The starting design was a nanobody (VHH) of 115 residues, modelled against a largely helical patch on a tail fiber assembly protein from Enterobacterales.

Target sequence, possibly a single domain of the protein: MKLTDENKRKPVITLHSIMEGSSSITQVFYDEDGDWQFFDSEIISETDYMVVGVNQIISVDNSLLFLPDMSLGEKVQRTSKSGGWEKF

Starting nanobody: QVQLQESGGGLVQAGGSLRLSCAVSGISISDAYMYWYRQAPGKQRELVAIITDDDIIGYADSAKGRFTISRDNTKNTVYLQMDNLKPEDTAVYYCNANRDGTHYWGQGTQVTVSS

This is the structural model for those sequences.
């Protein structure tokens, strides 16, 4: 599944810090239920989670336009916003 | 019926330029994500450029700085301006539209870059 093939309003999970621009996306999960999750590499507090649309997460990080095709249960990471994605 | 028709391909010398067009009928591109892919002989199809319905643009690393995607919603047409072409750019180029999760493909146009 490519993120850009999803409905643009499909709910995805991310962090307040990512949406505010104080943190960067370094980990992406496409879980077994077909849900998308976008995190940094930090320890996550339960109060940091938020739900946004696919179009909203792309607007804060345009590099997601080239996110690789992901199978259910796959996860990818990178060291920086300019880095390439690697499965882990 | 939805149709995508690519044009503007051809034979060009290295360092040259081509402008590809993708004329779309049956859907409005203003509501779609528009893509350019390419496929060289014996290789997998690769994404070259994308423009969202909100005009967010992305390029493959091989295309950055040389290729420019654009669209004209009044003509329902998407373009790929290709400058400083290299032999490695030789491929069939495909237009693709994604509207609400449904993909529509063109027939492709051949680009051949000679050294």
């Amino acid at each position: 599944m490519k993120l850009t093939d999803e409905n643009k309003r499909k709910p995805v999970i991310t962090l307040h810090s990512i949406m505010e621009g104080s943190s960067s996306i370094t980990q992406v999960f496409y879980d077994e239920d077909g849900d998308w999750q976008f995190f940094d590499s930090e320890i996550i507090s339960e109060t940091d989670y938020m739900v946004v649309g696919v179009n909203q997460i792309i607007s804060v990080d345009n590099s997601l336009l080239f996110l690789p095709d992901m199978s259910l249960g796959e996860k990818v990471q990178r060291t920086s916003k300019s880095g390439g994605w690697e499965k882990f | 019926q939805v149709q995508l028709q690519e044009s503007g391909g051809g034979l060009v010398q290295a360092g040259g330029s081509l402008r590809l067009s993708c004329a779309v009928s049956g859907i409005s591109i203003s509501d779609a994500y528009m893509y350019w892919y390419r496929q060289a002989p014996g290789k997998q199809r690769e994404l070259v450029a994308i423009i969202t319905d909100d005009d967010i643009i992305g390029y493959a690393d091989s295309a950055k700085g040389r290729f420019t995607i654009s669209r004209d919603n009044t003509k329902n047409t998407v373009y790929l301006q290709m400058d400083n072409l290299k032999p490695e750019d030789t491929a069939v180029y495909y237009c693709n539209a994604n509207r609400d999760g449904t993909h529509y493909w063109g027939q492709g146009t051949q680009v051949t870059v000679s050294s």

Every structure and every verdict on binding here came from computation, not from experiment. Residues are numbered sequentially along each chain, not by an antibody scheme.

At one end of the site, the binder's Tyr33 and Tyr35 in CDR1 rested on target Thr4, with Tyr35 hydrogen bonding to its backbone. From CDR3, Asn98 bonded to that backbone too and joined His103 in bonding to target Asp5. CDR2 spanned the patch: Asp53 formed a salt bridge with target Lys8, Ile56 lay against target Ser59 and Asn62, and Ile50 sat among target Thr4, Leu65 and Phe66. Framework residues Leu47 and Ala60 also met target Phe66. Each step mutated the best binder so far, called the template, and was compared with it.

Step 1 changed Ile50 to Leu and Ile57 to Tyr, and the variant scored below the template. Of these CDR2 residues, Ile50 had been well engaged with target Thr4, Leu65 and Phe66, while Ile57 had only grazed target Leu65. The variant could not be placed with confidence, so its contacts were unknown, and this step could not separate the two mutations.

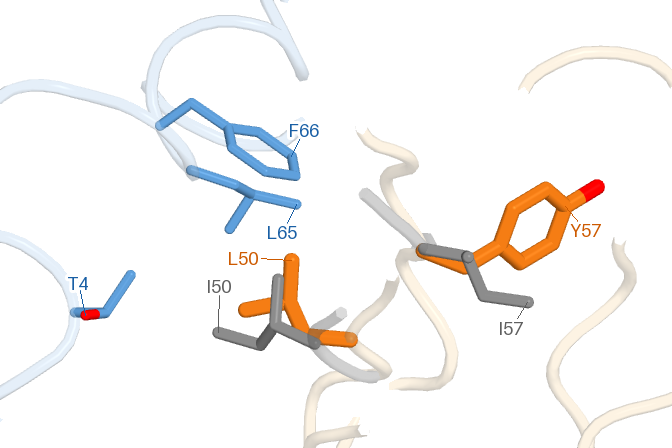
Ile50 to Leu and Ile57 to Tyr, with old side chains in gray, new ones in orange, and target Thr4, Leu65 and Phe66 in blue. Dashes in these pictures mark polar contacts in a single prediction; a bond that most other predictions lack is treated as absent in the text.

In step 2, Asp100 to Leu improved the modelled interface. Neither side chain held a lasting target contact from this CDR3 position. Elsewhere, binder Thr52 settled against target Leu65, and binder His103 stopped packing against target Asp5. Removing a negative charge from a loop near that acidic residue may have helped, but the contacts gave no clear explanation. Leu100 was carried forward.

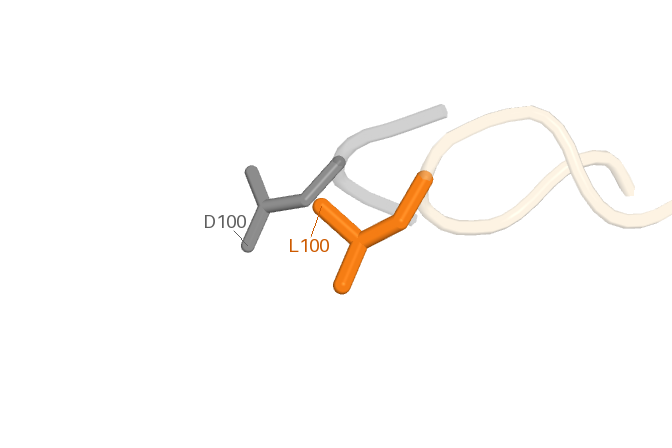
Asp100 to Leu, with no target residue near enough to be drawn.

Step 3 combined Tyr33 to Thr, Thr52 to Phe and Gly101 to Ala, and scored far below the template. Tyr33 had covered target Thr4, Thr52 had leaned on target Leu65, and Gly101 had brushed target Asp5. No reliable pose emerged. Losing a ring in CDR1, adding one in CDR2 or stiffening CDR3 could each have been responsible.

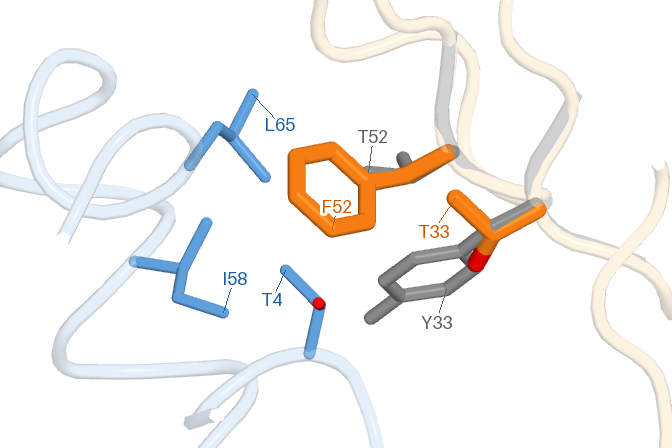
Thr52 to Phe and Tyr33 to Thr, laid onto the template's pose beside target Thr4, Ile58 and Leu65.

Step 4 made Ile50 to Leu alone, and the modelled interface deteriorated sharply. Ile50 had packed against target Leu65, whereas the leucine variant had no dependable placement. The two side chains match in size and are both hydrophobic, but isoleucine branches closer to the backbone, which suggested that shape mattered here.

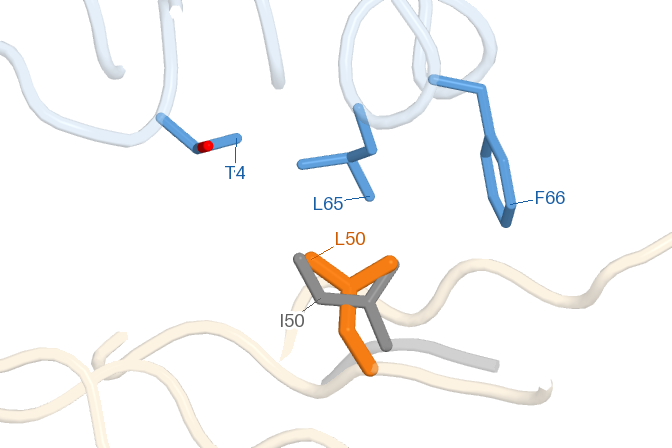
Ile50 to Leu, with target Thr4, Leu65 and Phe66.

Tyr59 to Gly, in step 5, was expected to hurt greatly. This CDR2 tyrosine had only skimmed target Phe66, too little contact to explain why the variant could not be confidently positioned. Glycine removes the side chain and loosens the backbone, so the ring may have been supporting the binder's own structure.

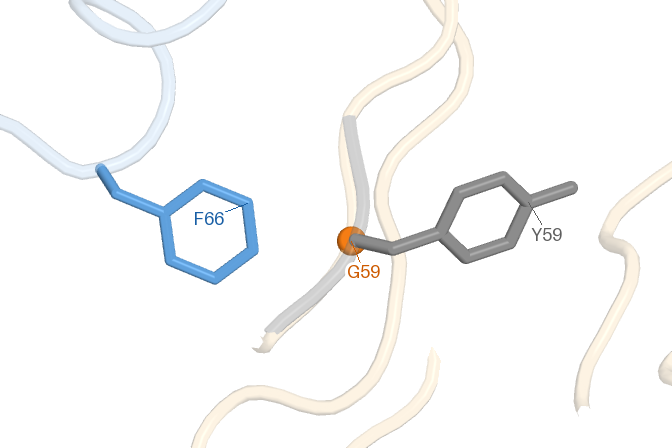
Tyr59 to Gly, overlaid on the template's pose near target Phe66.

Step 6, Ile50 to Ser, scored far below the template. A small polar side chain replaced the one lying against target Leu65, and no trustworthy pose remained. Taken with the leucine result, this implied that the position needed both nonpolar bulk and the particular shape of isoleucine.

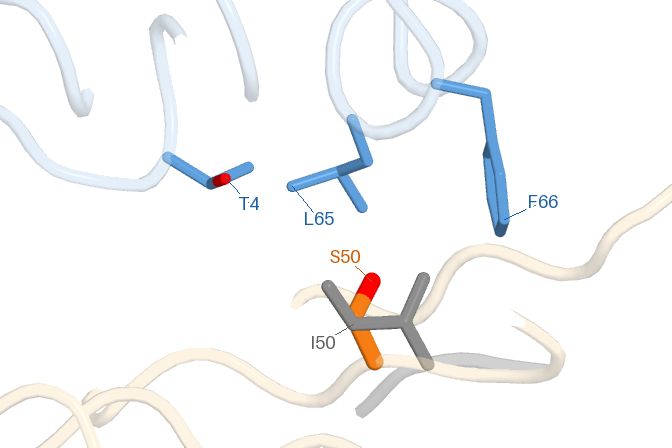
Ile50 to Ser, with target Thr4, Leu65 and Phe66.

With Asp54 to Ser in step 7, the modelled interface deteriorated. This CDR2 aspartate had just reached target Lys8, and serine kept no consistent contact. Binder Tyr33 and Ile50 gained packing on target Lys8 and Thr4 respectively, but binder Thr52 left target Leu65 and binder Asn98 lost its hydrogen bond to target Asp5. Even a loosely placed negative charge may have been useful near the lysine.

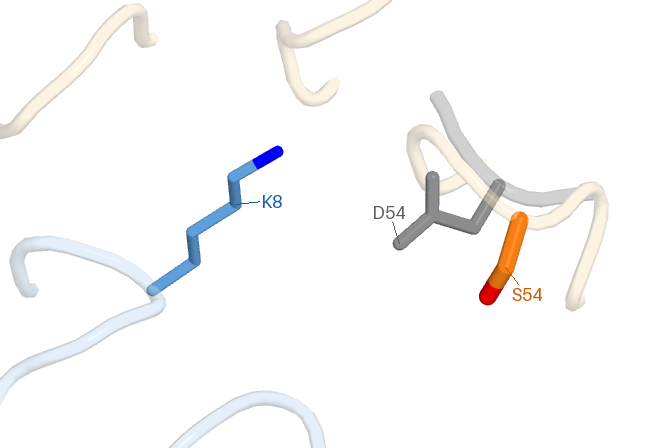
Asp54 to Ser, beside target Lys8.

Step 8 introduced Tyr33 to Asn, Asp53 to Val and Gly58 to Asp, a set expected to hurt severely. It removed the ring on target Thr4 and the acid paired with target Lys8. It also put a charge in CDR2 where glycine had lightly touched the hydrophobic target residues Leu65 and Phe66. All were plausible costs, but the pose was uncertain and none could be singled out.

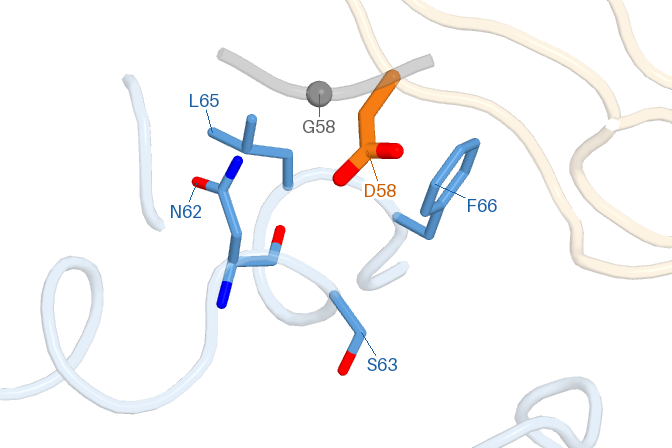
Gly58 to Asp, with target Asn62, Ser63, Leu65 and Phe66.

Step 9 paired Asp54 to Leu with Ile57 to Leu and scored below the template. Position 54 traded faint contact with target Lys8 for faint contact with target Asn55 and Ser59, while position 57 stayed peripheral. Binder Tyr33 gained contacts, including a hydrogen bond to target Asn55, but binder Tyr35 lost its bond to target Thr4 and CDR2 lost some packing. The result again fitted a preference for acid at position 54, although Leu57 may have contributed.

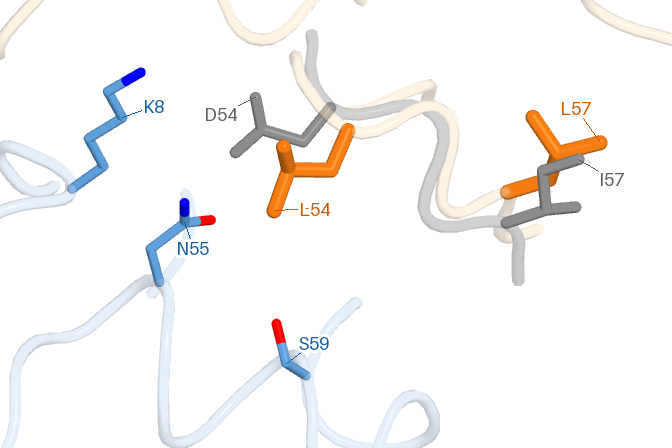
Asp54 to Leu and Ile57 to Leu, with target Lys8, Asn55 and Ser59.

After Gly58 to Val and Gly101 to Asp in step 10, the modelled interface deteriorated greatly. Gly58 had lain just within reach of target Leu65 and Phe66, and Gly101 of target Asp5. The variant found no convincing pose. Valine may have crowded the target helix, or the new aspartate may have been repelled by target Asp5.

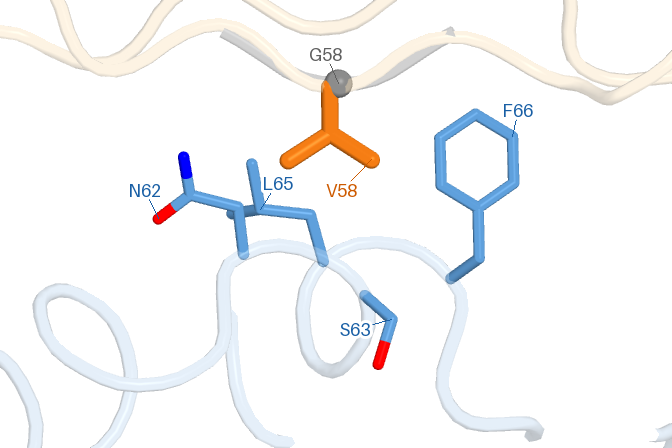
Gly58 to Val, laid onto the template's pose by target Asn62, Ser63, Leu65 and Phe66.

Step 11 tested Gly58 to Phe alone, which scored far below the template. An aromatic ring might seem a natural partner for target Leu65 and Phe66, which glycine had hardly touched, yet the variant could not be placed reliably. The glycine's value probably lay in leaving room for the two proteins to approach.

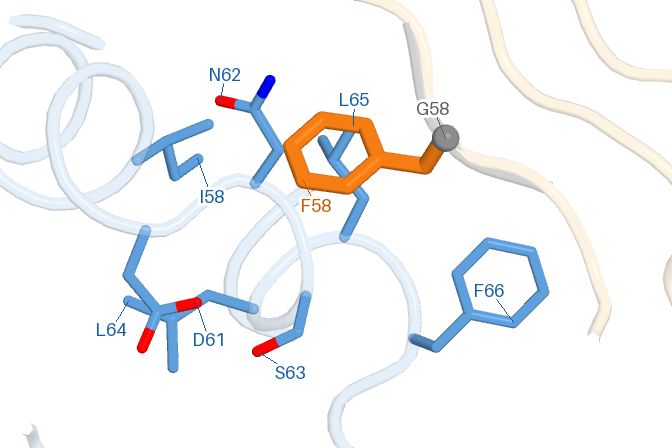
Gly58 to Phe, overlaid on the template's pose among target residues including Asn62, Ser63, Leu65 and Phe66.

Step 12 changed Ile56 to Asn and Ile57 to Met, and the variant scored above the template. Asn56 preserved the isoleucine's packing against target Ile58, Ser59 and Asn62 and added a hydrogen bond to that asparagine. Met57, like its predecessor, only brushed target Asn62 and Leu65. An amide plausibly suited this partly polar surface, but neither mutation was tested alone. Both entered the template.

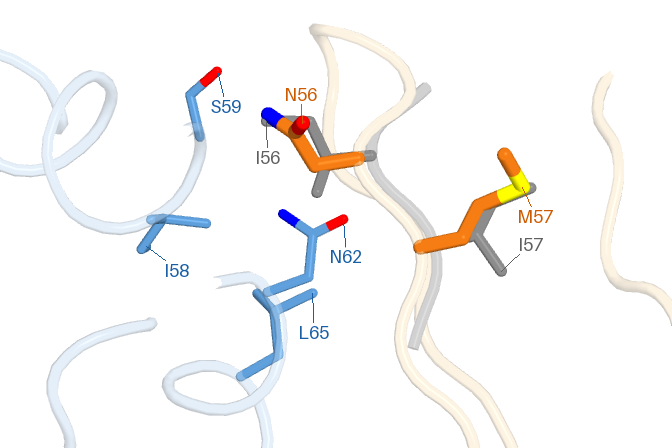
Ile56 to Asn and Ile57 to Met, with target Ile58, Ser59, Asn62 and Leu65.

Tyr35 to Lys, in step 13, scored about level with the template. Lysine kept the hydrogen bond to target Thr4, packed against that residue and formed a salt bridge with target Asp5. Meanwhile, binder Asn98 lost its bond to the same aspartate, and packing elsewhere was both gained and lost. These changes apparently cancelled, and the template kept Tyr35.

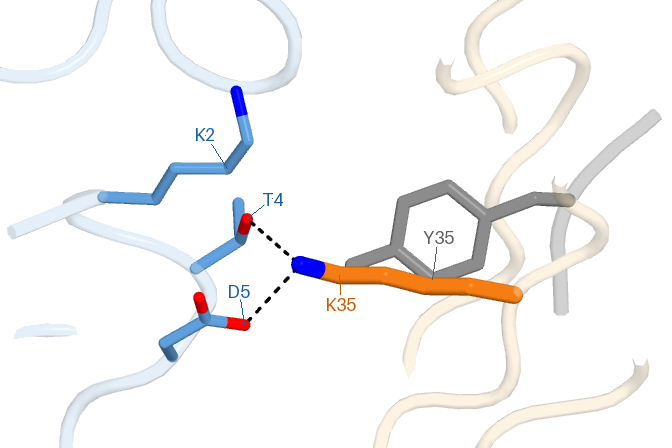
Tyr35 to Lys, with target Lys2, Thr4 and Asp5.

In step 14, Asp54 to Glu was expected to help. Aspartate had scarcely reached target Lys8 and Asn55. Glutamate, longer by one methylene group, formed a salt bridge with the lysine and both packed against and hydrogen bonded to the asparagine. Keeping the charge while extending its reach was the likely benefit, consistent with the poorer serine and leucine variants. Glu54 was carried forward.

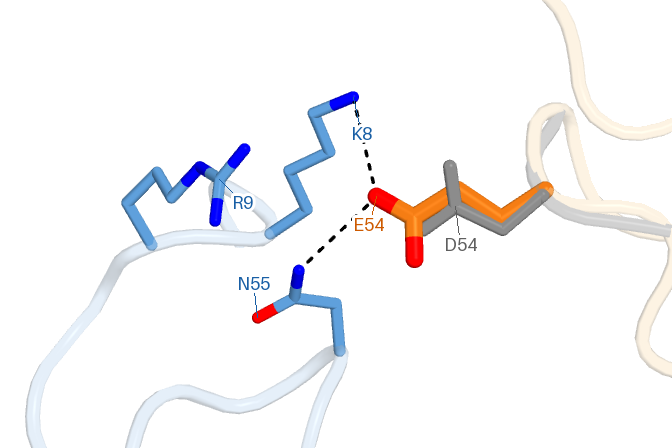
Asp54 to Glu, with target Lys8, Arg9 and Asn55.

Step 15 combined Tyr33 to Trp, Asn56 to Ile and Tyr59 to Phe, and the modelled interface deteriorated. Where tyrosine had rested on target Thr4, Trp33 also spread over target Lys8, Val54, Asn55 and Ile58. Ile56, however, gave up the hydrogen bond to target Asn62 and the packing on target Ile58, while Phe59 remained marginal to target Phe66. Binder Glu54 also lost its salt bridge with target Lys8. Broader contact at one position evidently did not ensure a better whole.

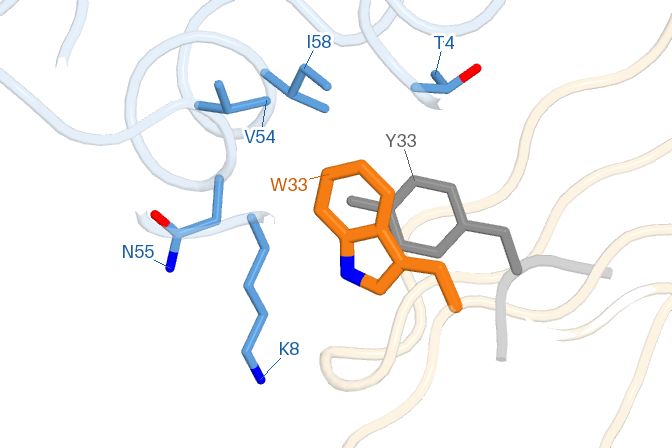
Tyr33 to Trp, with target Thr4, Lys8, Val54, Asn55 and Ile58.

Step 16 isolated Tyr33 to Trp, which scored far below the template. The tyrosine had sat on target Thr4, but with tryptophan the complex was too uncertain for contacts to be read. The larger ring seemed hard to accommodate with the rest of this template unchanged.

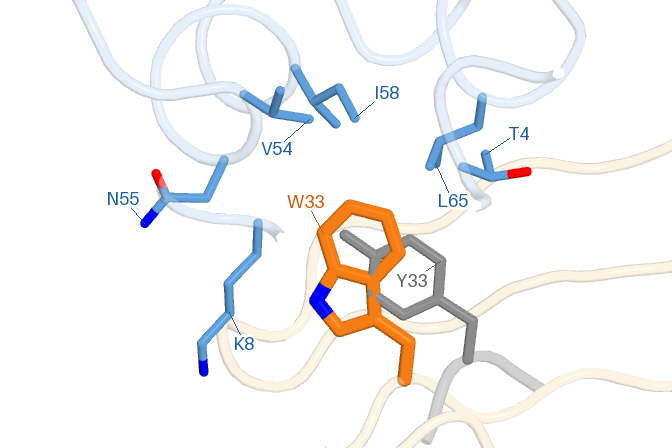
Tyr33 to Trp, with target Thr4, Lys8, Val54, Asn55, Ile58 and Leu65.

Step 17 combined Tyr33 to Trp, Tyr35 to Lys and Asn56 to Ile, and the modelled interface improved. Trp33 extended from target Thr4 across Lys8, Val54, Asn55 and Ile58. Lys35 retained the hydrogen bond to target Thr4, added one to its backbone and paired with target Asp5, whose backbone now bonded to binder Asn98. Ile56 lay against target Ser59 and Asn62 without the asparagine's hydrogen bond, and binder Glu54 lost its salt bridge. A slender, flexible lysine may have made room for the nearby tryptophan in a way tyrosine could not. All three mutations joined the template.

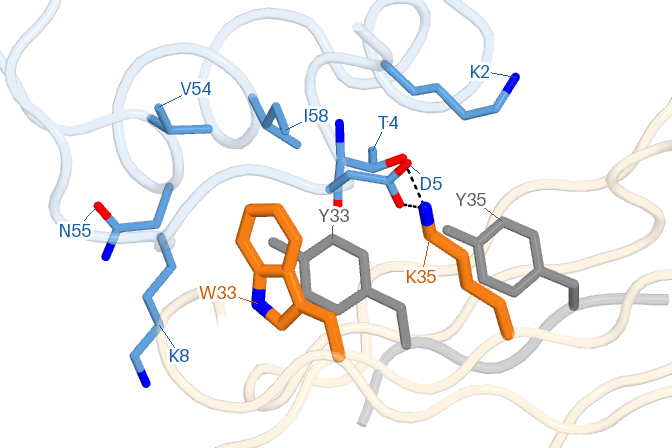
Tyr33 to Trp and Tyr35 to Lys, with target residues including Thr4, Asp5, Lys8 and Ile58.

Step 18, Tyr59 to Phe, left the modelled interface about as good as before and was not kept. Either ring only grazed target Phe66, so the hydroxyl appeared dispensable, and a new backbone hydrogen bond from binder Asp31 to target Lys8 brought no evident gain. This variant differed from the poorer one in step 15 only by having Lys35, which pointed to a benefit from lysine when Trp33 and Ile56 were present.

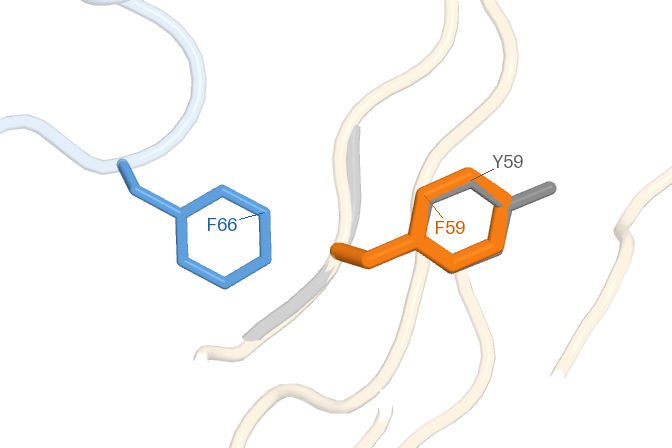
Tyr59 to Phe, beside target Phe66.

Step 19 applied Gly58 to Phe to the updated template and scored far below it. This time a pose was available: where glycine had skimmed target Leu65 and Phe66, the ring pressed against both, along with target Asn62 and Ser63. Across the site, binder Lys35 lost its hydrogen bond to the backbone of target Thr4. The added bulk may have acted as a wedge, gaining local contact while disturbing the overall fit.

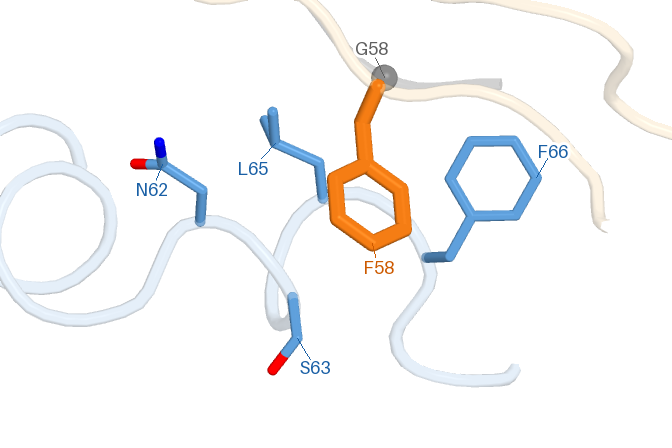
Gly58 to Phe, with target Asn62, Ser63, Leu65 and Phe66.

The best design was the one from step 17, which scored far above the start and had a confidently predicted interface. It carried Tyr33 to Trp, Tyr35 to Lys, Asp54 to Glu, Ile57 to Met and Asp100 to Leu, with position 56 back at its original isoleucine.

Final nanobody: QVQLQESGGGLVQAGGSLRLSCAVSGISISDAWMKWYRQAPGKQRELVAIITDEDIMGYADSAKGRFTISRDNTKNTVYLQMDNLKPEDTAVYYCNANRLGTHYWGQGTQVTVSS

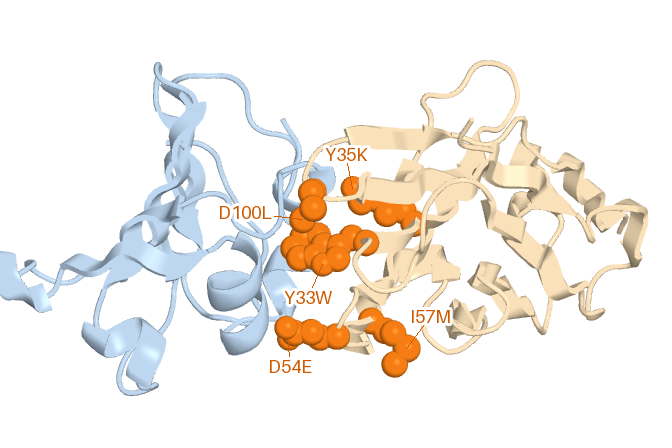
The whole final complex, with the target in pale blue, the binder in pale orange and side chains that differ from the start as orange spheres.

The predictions favored a binder that met the target's Thr4 to Lys8 stretch with hydrogen bonds and complementary charges: Lys35 for target Asp5, and Asp53 for target Lys8. A broad Trp33 ring linked that stretch to the target helix bearing Val54, Asn55 and Ile58, but was favored only alongside binder Lys35 and Ile56. In CDR3, polar Asn98 and His103 bonded to the target backbone, while Leu100 ultimately lay against target Lys8 and bonded through its own backbone to target Asn7. Binder position 54 did best with an acid, preferably glutamate, although its salt bridge did not persist in the final model.

Around target Leu65 and Phe66, the predictions favored a close nonpolar fit from binder Leu47, Ile50 and Ala60, with Ile56 lying along target Ser59 and Asn62. They argued against replacing binder Ile50, even with leucine, against reducing binder Tyr59 to glycine, and against adding Trp33 alone. They also favored leaving binder Gly58 without a side chain, since every variant that gave it one scored far below its template.